Side-chain choices in a nanobody against a DinB-like protein

Our target is a DinB-like domain-containing protein from Bacillales. The site combines a long loop and its short helical stretch with a second loop and part of a nearby helix.

Target sequence: MKINNQARESLFVEVEHLTNEELNKKPSENEWSIKQVLEHLYLMEGAIAKTIQYQLSAGEDSVVGDKPIELSVNRSTKVQAPDFANPSDDFATLDELKEKLSQTHEALSAIAYNTPSDILRSKSYPHPVFGDMNLSQWIPFTAYHEMRHTEQIKEVKEKLGFN

Starting nanobody sequence: QVQLVESGGGLVQAGGSLRLSCAASGFTGIILFDAWFRRAPGKEREFVAAIRWSDGSTYYTDSVKGRFTISRDHAKNTVSLQMNSLRPEDTAVYYCARAVRPRRGSRIEYIDYWGQGTRVTVSA

Backbone model:
């Protein structure tokens, strides 16, 4: 979880000074607002945590080689968000978004601290680009995914003239 | 201008071997990974192999592990994929990719560059 906590701290640095109105402003009709990026992040982290829990309880053993998850930070190889991780157009406050992000972060943290590393490596779940990934790699994968979207937030701030 | 150019594709019978090569030119940032991806007809692009620049660590998708070997040649600025024990399921267009960190970005930011692809056909 060390890299995941670092990614979360960097994420909050980028948004903590914004007003709720700034968070919800879209840079264009075809681009997400900062609120929508934040919602996508907690939807993804929550889904990954639930998937890991399910695979630990009901999944078959599957030992797979490590995948180069650092490549998931890049912005030029973008995978479309799955339907369950599509953000809404609803208005949300920073406090609401931080609460949701904290809840999913705690869920993922609990898995990481309560599950032996060798148990996490004994099971896998498929990624659409990398193929089967062991559950131990799915945890730092969420950090790299979050880092990519932190860069997206910086771009949105620049387009809208925020600091 | 940055460029990645693949070569070495072709037609080969099952059980045979091919060596793909990727020539890189024009790069100025920090190279993080060199990789091969492939796209079979009617399928999405999938990861095949990667090599991390900093420590030489290699990664493979499970279906090619033990059959394919990724390597790099710093002197020739090339990355290669030795493909042994080929199967009809390996039939695809193979793409070379390079992940680069630009000097002006964050430490973790990457830009992916892609070649045009080289076709590999494995007949039964």
């Amino acid at each position: 979880m060390k890299i995941n906590n670092q990614a979360r701290e960097s994420l909050f640095v980028e948004v903590e000074h914004l007003t709720n109105e700034e968070l919800n402003k879209k840079p264009s009709e075809n681009e997400w607002s900062i609120k929508q990026v934040l919602e996508h992040l907690y939807l993804m982290e929550g889904a990954i945590a639930k998937t890991i829990q399910y695979q630990l309880s009901a999944g078959e053993d599957s030992v797979v080689g490590d995948k180069p998850i650092e490549l998931s930070v890049n912005r030029s190889t973008k995978v479309q968000a799955p339907d369950f991780a599509n953000p809404s157009d609803d208005f949300a406050t920073l406090d609401e978004l931080k609460e949701k992000l904290s809840q999913t972060h705690e869920a993922l943290s609990a898995i990481a601290y309560n599950t032996p590393s060798d148990i996490l490596r004994s099971k896998s779940y498929p990624h659409p680009v990398f193929g089967d990934m062991n559950l131990s790699q799915w945890i730092p994968f969420t950090a790299y995914h979050e880092m990519r979207h932190t860069e997206q937030i910086k771009e949105v701030k620049e387009k809208l003239g925020f600091n | 201008q940055v460029q990645l150019v693949e070569s070495g594709g072709g037609l080969v019978q099952a059980g045979g071997s091919l060596r793909l090569s990727c020539a890189a030119s024009g790069f100025t940032g920090i190279i993080l990974f060199d990789a091969w991806f492939r796209r079979a007809p009617g399928k999405e692009r999938e990861f095949v192999a990667a090599i991390r620049w900093s420590d030489g660590s290699t990664y493979y998708t499970d279906s090619v592990k033990g059959r394919f070997t990724i390597s790099r040649d710093h002197a020739k600025n090339t990355v290669s994929l030795q493909m042994n024990s080929l199967r009809p399921e390996d039939t695809a267009v193979y793409y070379c990719a390079r992940a680069v960190r630009p000097r002006r970005g964050s430490r973790i930011e990457y830009i992916d560059y892609w070649g045009q692809g080289t076709r590999v056909t494995v007949s039964a």

Every structure and binding effect we discuss is computed, and none has been measured. Residues are numbered sequentially along each chain, with no antibody numbering scheme.

At the start, the nanobody's Phe33, Phe47, Ala50 and Tyr59 gather around target Pro68, while its third binding loop, CDR3, reaches target residues including Leu71 and Asn74. Each step makes one mutation in the reference, our best design so far, and is judged against it.

Q: Is predicted binding preserved with leucine in place of Asp112, in CDR3?

A: Yes, essentially preserved. Both side chains rest against target Asn74, and the nanobody's Glu109 now lies near the like-charged target Glu155. Trading a charge for a hydrocarbon brings no net benefit in this setting, so the starting design remains the reference.

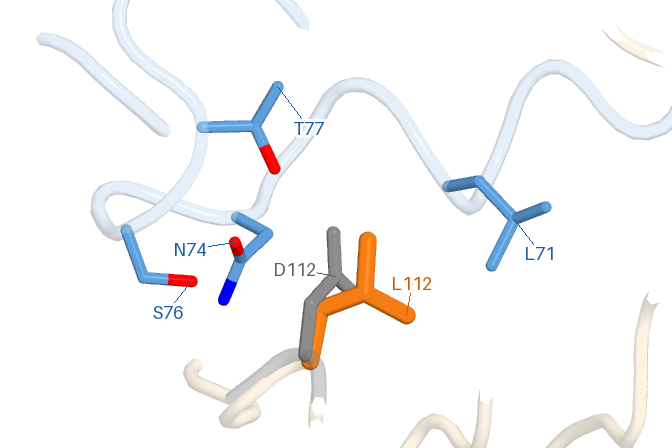
Leucine in place of Asp112, with the old side chain gray, the new one orange, and target Leu71, Asn74, Ser76 and Thr77 blue. Throughout, dashed lines are the polar contacts of just the one model drawn; a bond that most other predictions lack is treated as absent in the text.

Q: Is tyrosine in place of Phe33, in CDR1, likely to strengthen binding?

A: No, it is predicted to weaken it greatly. Phenylalanine lies against target Pro68, Glu70 and Leu71, whereas the variant cannot be placed reliably on the target. Tyrosine adds only a hydroxyl, so this spot may lack the room or the hydrogen-bond partner for one.

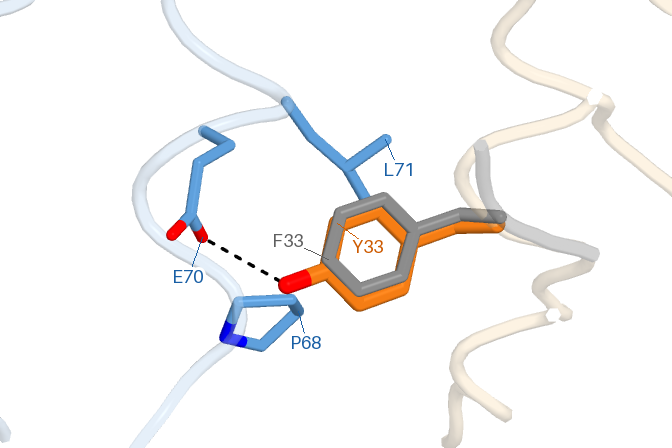
Tyrosine in place of Phe33, with target Pro68, Glu70 and Leu71.

Q: What is the expected affinity change with glutamine in place of Ala99, in CDR3?

A: An increase. Alanine only grazes target Leu71. Glutamine is long enough to lie against it and to hydrogen-bond to the backbone of target Glu70, which apparently outweighs the nanobody's Tyr110 losing contact with both residues. This variant becomes the reference.

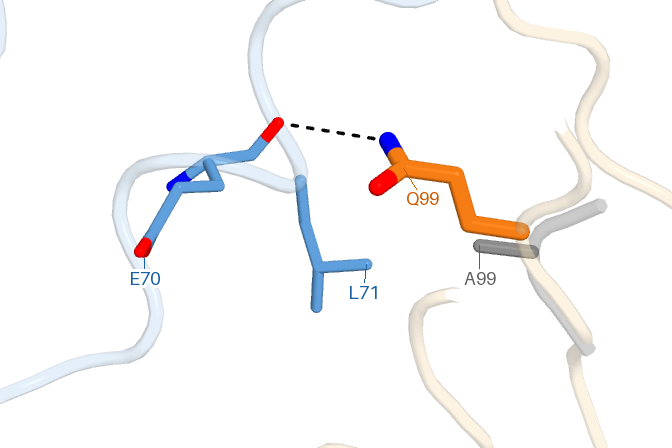
Glutamine in place of Ala99, with target Glu70 and Leu71.

Q: Does modelled binding hold up with valine in place of Tyr59, in CDR2?

A: No, it is sharply reduced. Tyrosine spreads along target Asp66, Lys67 and Pro68, and with valine no dependable complex emerges. A short, branched side chain probably cannot cover that length of loop.

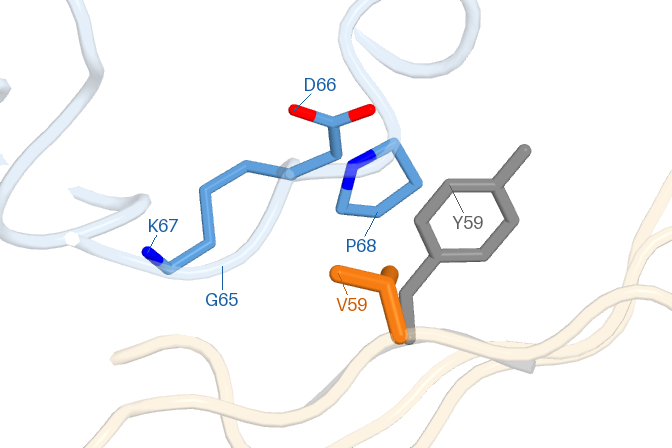
Valine in place of Tyr59, laid onto the earlier design's pose, with target Gly65, Asp66, Lys67 and Pro68.

Q: Should we expect leucine in place of Phe33 to strengthen binding?

A: No, the prediction is weaker binding. Leucine keeps the contacts with target Glu70 and Leu71 but loses Pro68. Aromatic rings stack well against proline, which suggests that hydrophobic character does only part of the job here.

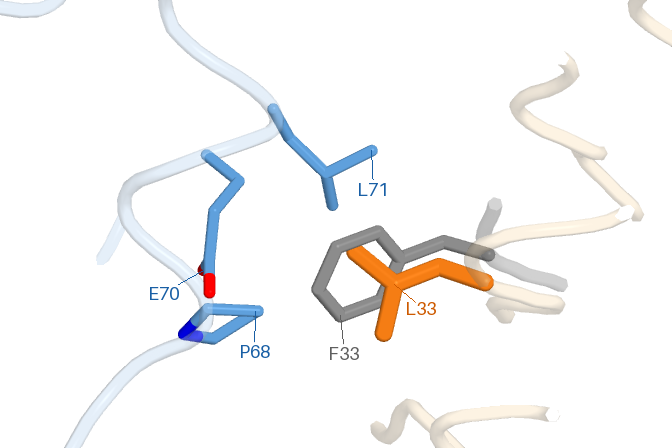
Leucine in place of Phe33, with target Pro68, Glu70 and Leu71.

Q: How is affinity expected to change with lysine in place of Gln99?

A: It falls. Lysine still leans on target Leu71, but the hydrogen bond to the backbone of target Glu70 is gone. A new contact between the nanobody's Tyr110 and target Arg148 does not appear to compensate.

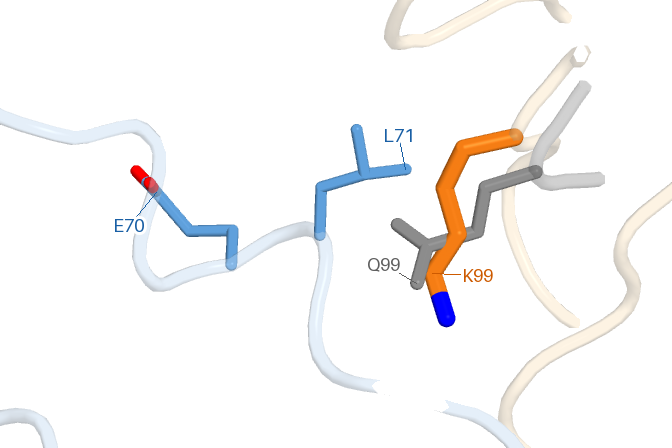
Lysine in place of Gln99, with target Glu70 and Leu71.

Q: Is computed binding preserved with aspartate in place of Tyr59?

A: No, it drops steeply, and the variant has no trustworthy bound arrangement. Like valine, aspartate removes the ring that covers target Asp66 through Pro68, the likeliest shared cause. Its negative charge near target Asp66 may add to the cost.

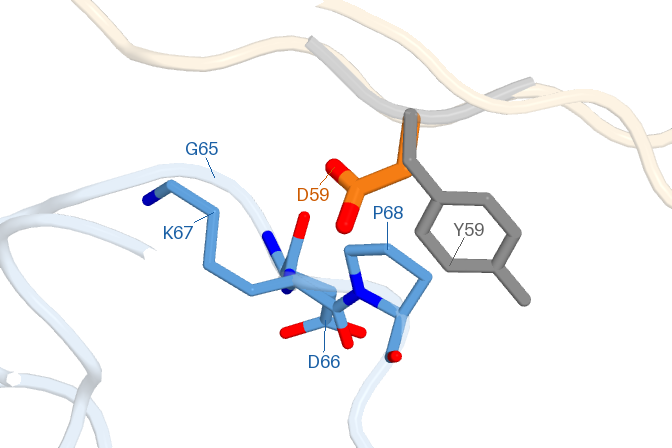
Aspartate in place of Tyr59, laid onto the earlier design's pose, with target Gly65, Asp66, Lys67 and Pro68.

Q: Is valine in place of Ile108, in CDR3, likely to tighten binding?

A: No, it is predicted to be about neutral. In the reference, isoleucine only brushes target Glu151, and valine does the same, so the missing carbon probably matters little. Elsewhere, the nanobody's Asp62 loses contact with target Val64. We keep isoleucine.

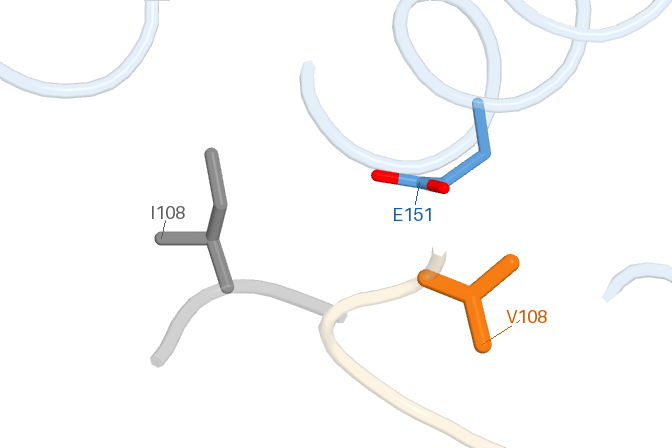
Valine in place of Ile108, with the old binder laid onto the new pose and target Glu151 drawn.

Q: What affinity change is expected from asparagine in place of Phe33?

A: A large decrease. The ring that meets target Pro68, Glu70 and Leu71 is gone, and the nanobody's placement becomes uncertain. A small polar amide is presumably a poor partner for the hydrocarbon surfaces of proline and leucine.

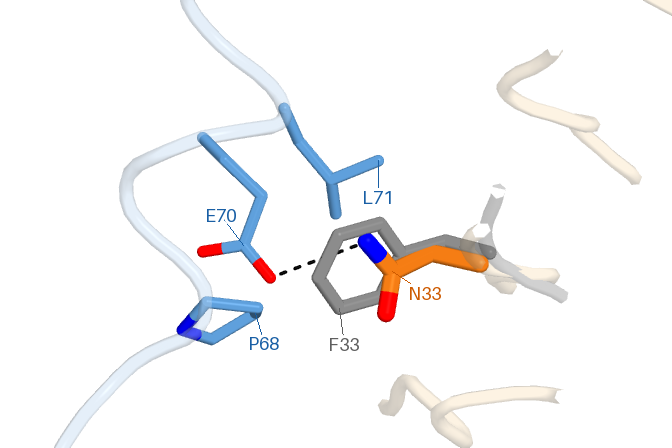
Asparagine in place of Phe33, with target Pro68, Glu70 and Leu71.

Q: Does predicted binding survive with asparagine in place of Arg52, in CDR2?

A: No, it is greatly reduced. Arginine forms a salt bridge with target Glu70, while the variant yields no convincing complex. Asparagine is both shorter and uncharged, so losing that pairing is a plausible explanation.

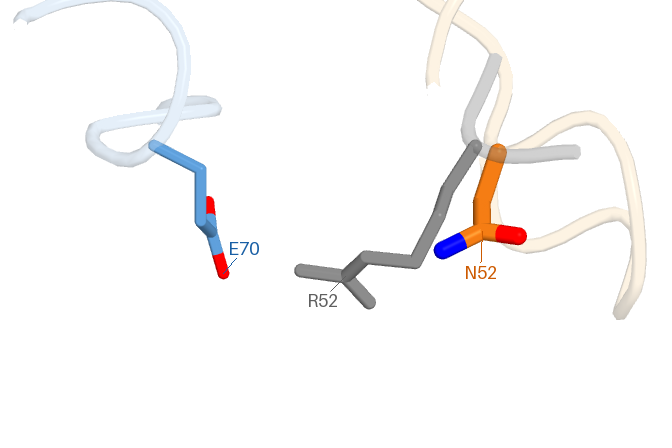
Asparagine in place of Arg52, with target Glu70.

Q: With Gln99 in the reference, is leucine in place of Asp112 likely to strengthen binding?

A: Yes, that is the prediction. Aspartate simply rests on target Asn74. Leucine keeps that contact, reaches target Thr77, and hydrogen-bonds to Asn74 through its own backbone, while the nanobody's Arg107 gains a salt bridge with target Glu158. The same mutation is neutral alongside Ala99, so Gln99 may position CDR3 to take advantage of it. The reference now carries Gln99 and Leu112.

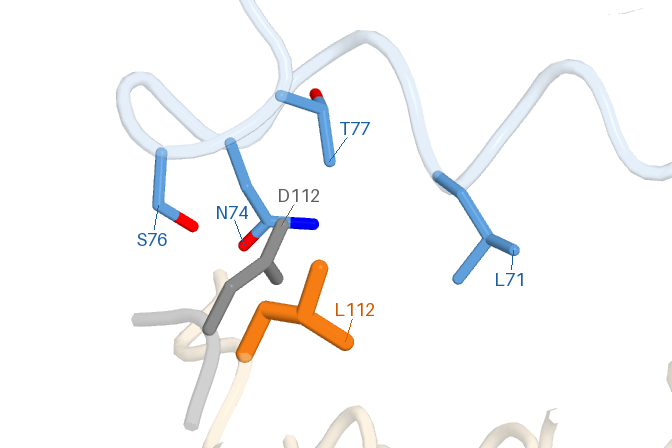
Leucine in place of Asp112, with target Leu71, Asn74, Ser76 and Thr77.

Q: What is the expected affinity change with serine in place of Ile111, in CDR3?

A: None to speak of. Either residue makes only glancing contact with target Asn74, which may be why so different a side chain is tolerated. The reference stands.

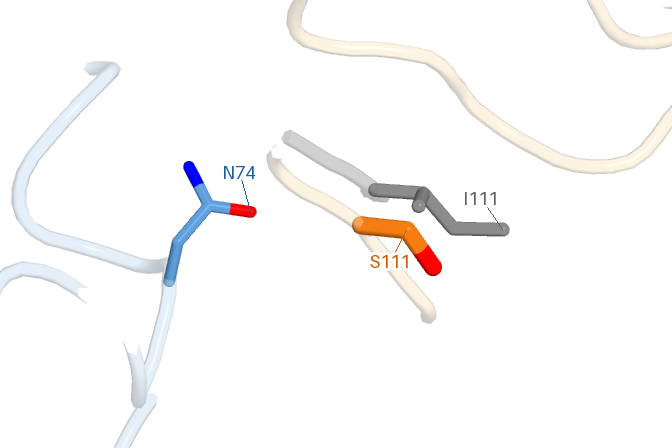
Serine in place of Ile111, with target Asn74.

Q: Is modelled binding maintained with leucine in place of Gln99?

A: No, it is reduced. Leucine fits against target Glu70 and Leu71, but its side chain cannot form glutamine's hydrogen bond. The nanobody also loses the Arg107 salt bridge and the Leu112 backbone bond. New contacts, from Tyr110 to target Glu70 and Tyr144 and from Trp114 to target Asn74, seem insufficient to replace them.

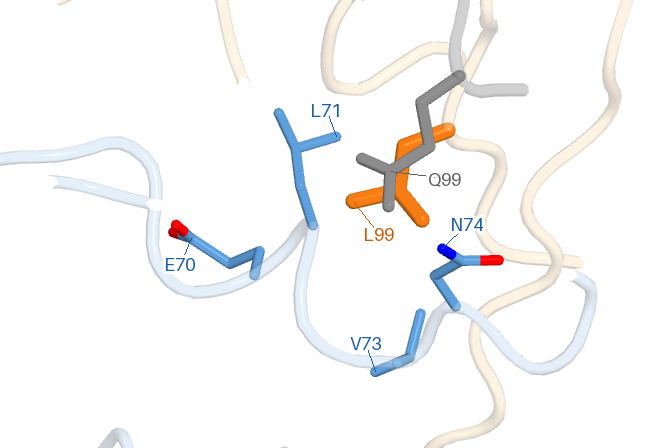
Leucine in place of Gln99, with target Glu70, Leu71, Val73 and Asn74.

Q: Is tyrosine in place of Arg107, in CDR3, likely to improve binding?

A: No, it is predicted to weaken it. Arginine pairs with target Glu158, whereas the uncharged tyrosine finds no lasting partner. The nanobody's Ile108 settles against target Glu151, but the salt bridge appears to be worth more.

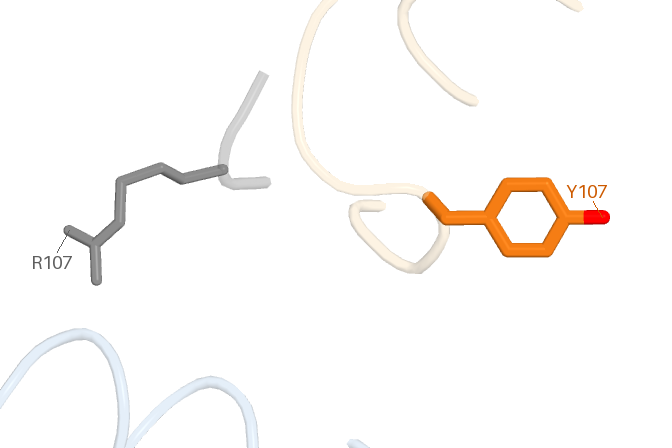
Tyrosine in place of Arg107, with the old binder laid onto the new pose and no target residue close enough to draw.

Q: What happens to the expected affinity with lysine in place of Arg52?

A: Very little. Lysine keeps the salt bridge with target Glu70, which suggests, given the asparagine result, that a long, positive side chain is what counts. The nanobody's Asp62 gains a hydrogen bond to the backbone of target Gly65, while its Gln99 and Leu112 lose their hydrogen bonds and its Tyr110 leaves target Val73. Arginine stays.

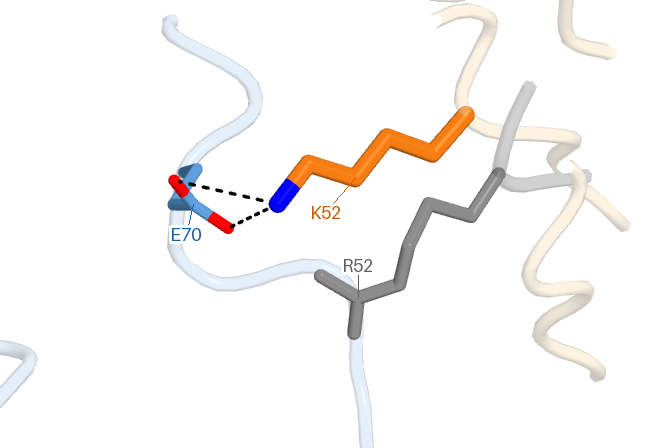
Lysine in place of Arg52, with target Glu70.

Q: With Leu112 in the reference, is predicted binding preserved with lysine in place of Gln99?

A: No, it is again reduced. This time lysine keeps both the contact with target Leu71 and the bond to the backbone of target Glu70, so that bond alone cannot explain glutamine's advantage. The nanobody's Arg107 salt bridge and Leu112 backbone bond disappear, hinting that lysine changes how the rest of CDR3 sits.

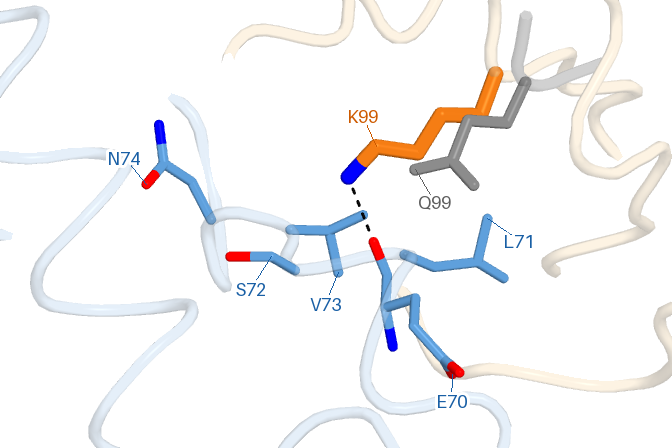
Lysine in place of Gln99, with target Glu70, Leu71, Ser72, Val73 and Asn74.

Q: Should we expect glutamate in place of Ala35, in CDR1, to strengthen binding?

A: No, predicted binding is far weaker. Alanine only just reaches target Leu71, and with glutamate there is no credible bound structure. The mutation probably forces bulk and an unpaired charge into a hydrophobic part of the interface.

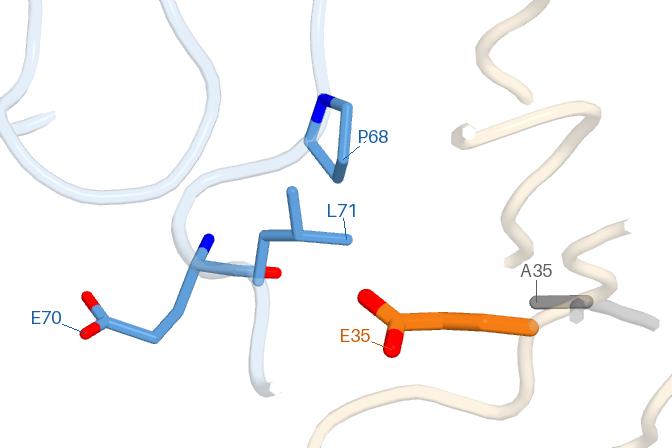
Glutamate in place of Ala35, with target Pro68, Glu70 and Leu71.

Q: What is the expected affinity change with arginine in place of Pro102, in CDR3?

A: An increase. Neither residue touches the target consistently, so direct contact does not explain it. Elsewhere, the nanobody's Tyr110 meets target Asn74 and its Trp114 hydrogen-bonds to target Thr77, while its Leu112 loses the backbone bond to Asn74. Removing the rigid proline may let the loop settle differently. This variant becomes the reference.

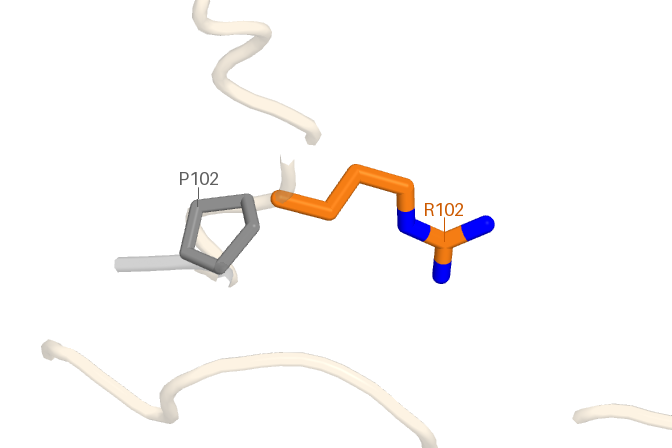
Arginine in place of Pro102, with no target residue close enough to draw.

The best design overall has glutamine in place of Ala99, arginine in place of Pro102 and leucine in place of Asp112. It is predicted to bind far better than the start, and its interface is modelled with confidence.

Final sequence: QVQLVESGGGLVQAGGSLRLSCAASGFTGIILFDAWFRRAPGKEREFVAAIRWSDGSTYYTDSVKGRFTISRDHAKNTVSLQMNSLRPEDTAVYYCARQVRRRRGSRIEYILYWGQGTRVTVSA

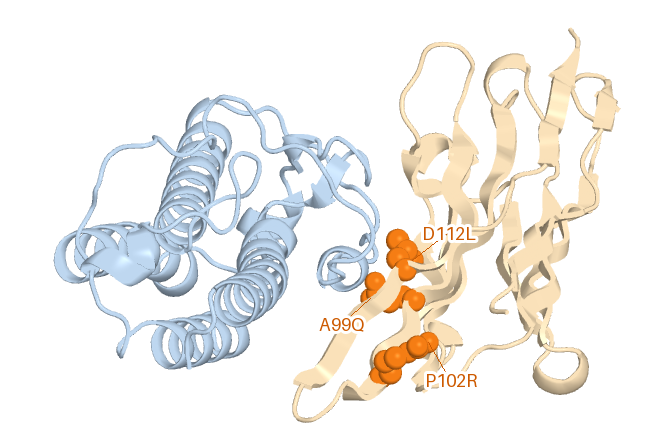
The whole final complex, with the target pale blue, the nanobody pale orange and the side chains that differ from the start as orange spheres.

So what does this target want? Above all, the predictions favor aromatic cover for its stretch from Asp66 to Leu71, supplied by the nanobody's Phe33 and Tyr59, together with arginine or lysine at position 52 to pair with target Glu70. Framework residues Phe37 and Phe47 extend the modelled interface to target Val129 and Phe130, although no step tests them.

In CDR3, the predictions favor glutamine at 99, which in the final model lies on target Leu71 and hydrogen-bonds to target Asn74 and the Glu70 backbone. Alongside it, they favor leucine at 112 against target Asn74, arginine at 107 opposite target Glu158, and arginine over proline at 102, probably for an indirect reason. Positions 108 and 111 tolerate the smaller side chains tried.

What the predictions disfavor in the nanobody is removing either ring at 33 or 59, adding even a hydroxyl at 33, giving up the positive charge at 52 or 107, exchanging glutamine for lysine or leucine at 99, and putting a larger, acidic side chain in place of Ala35.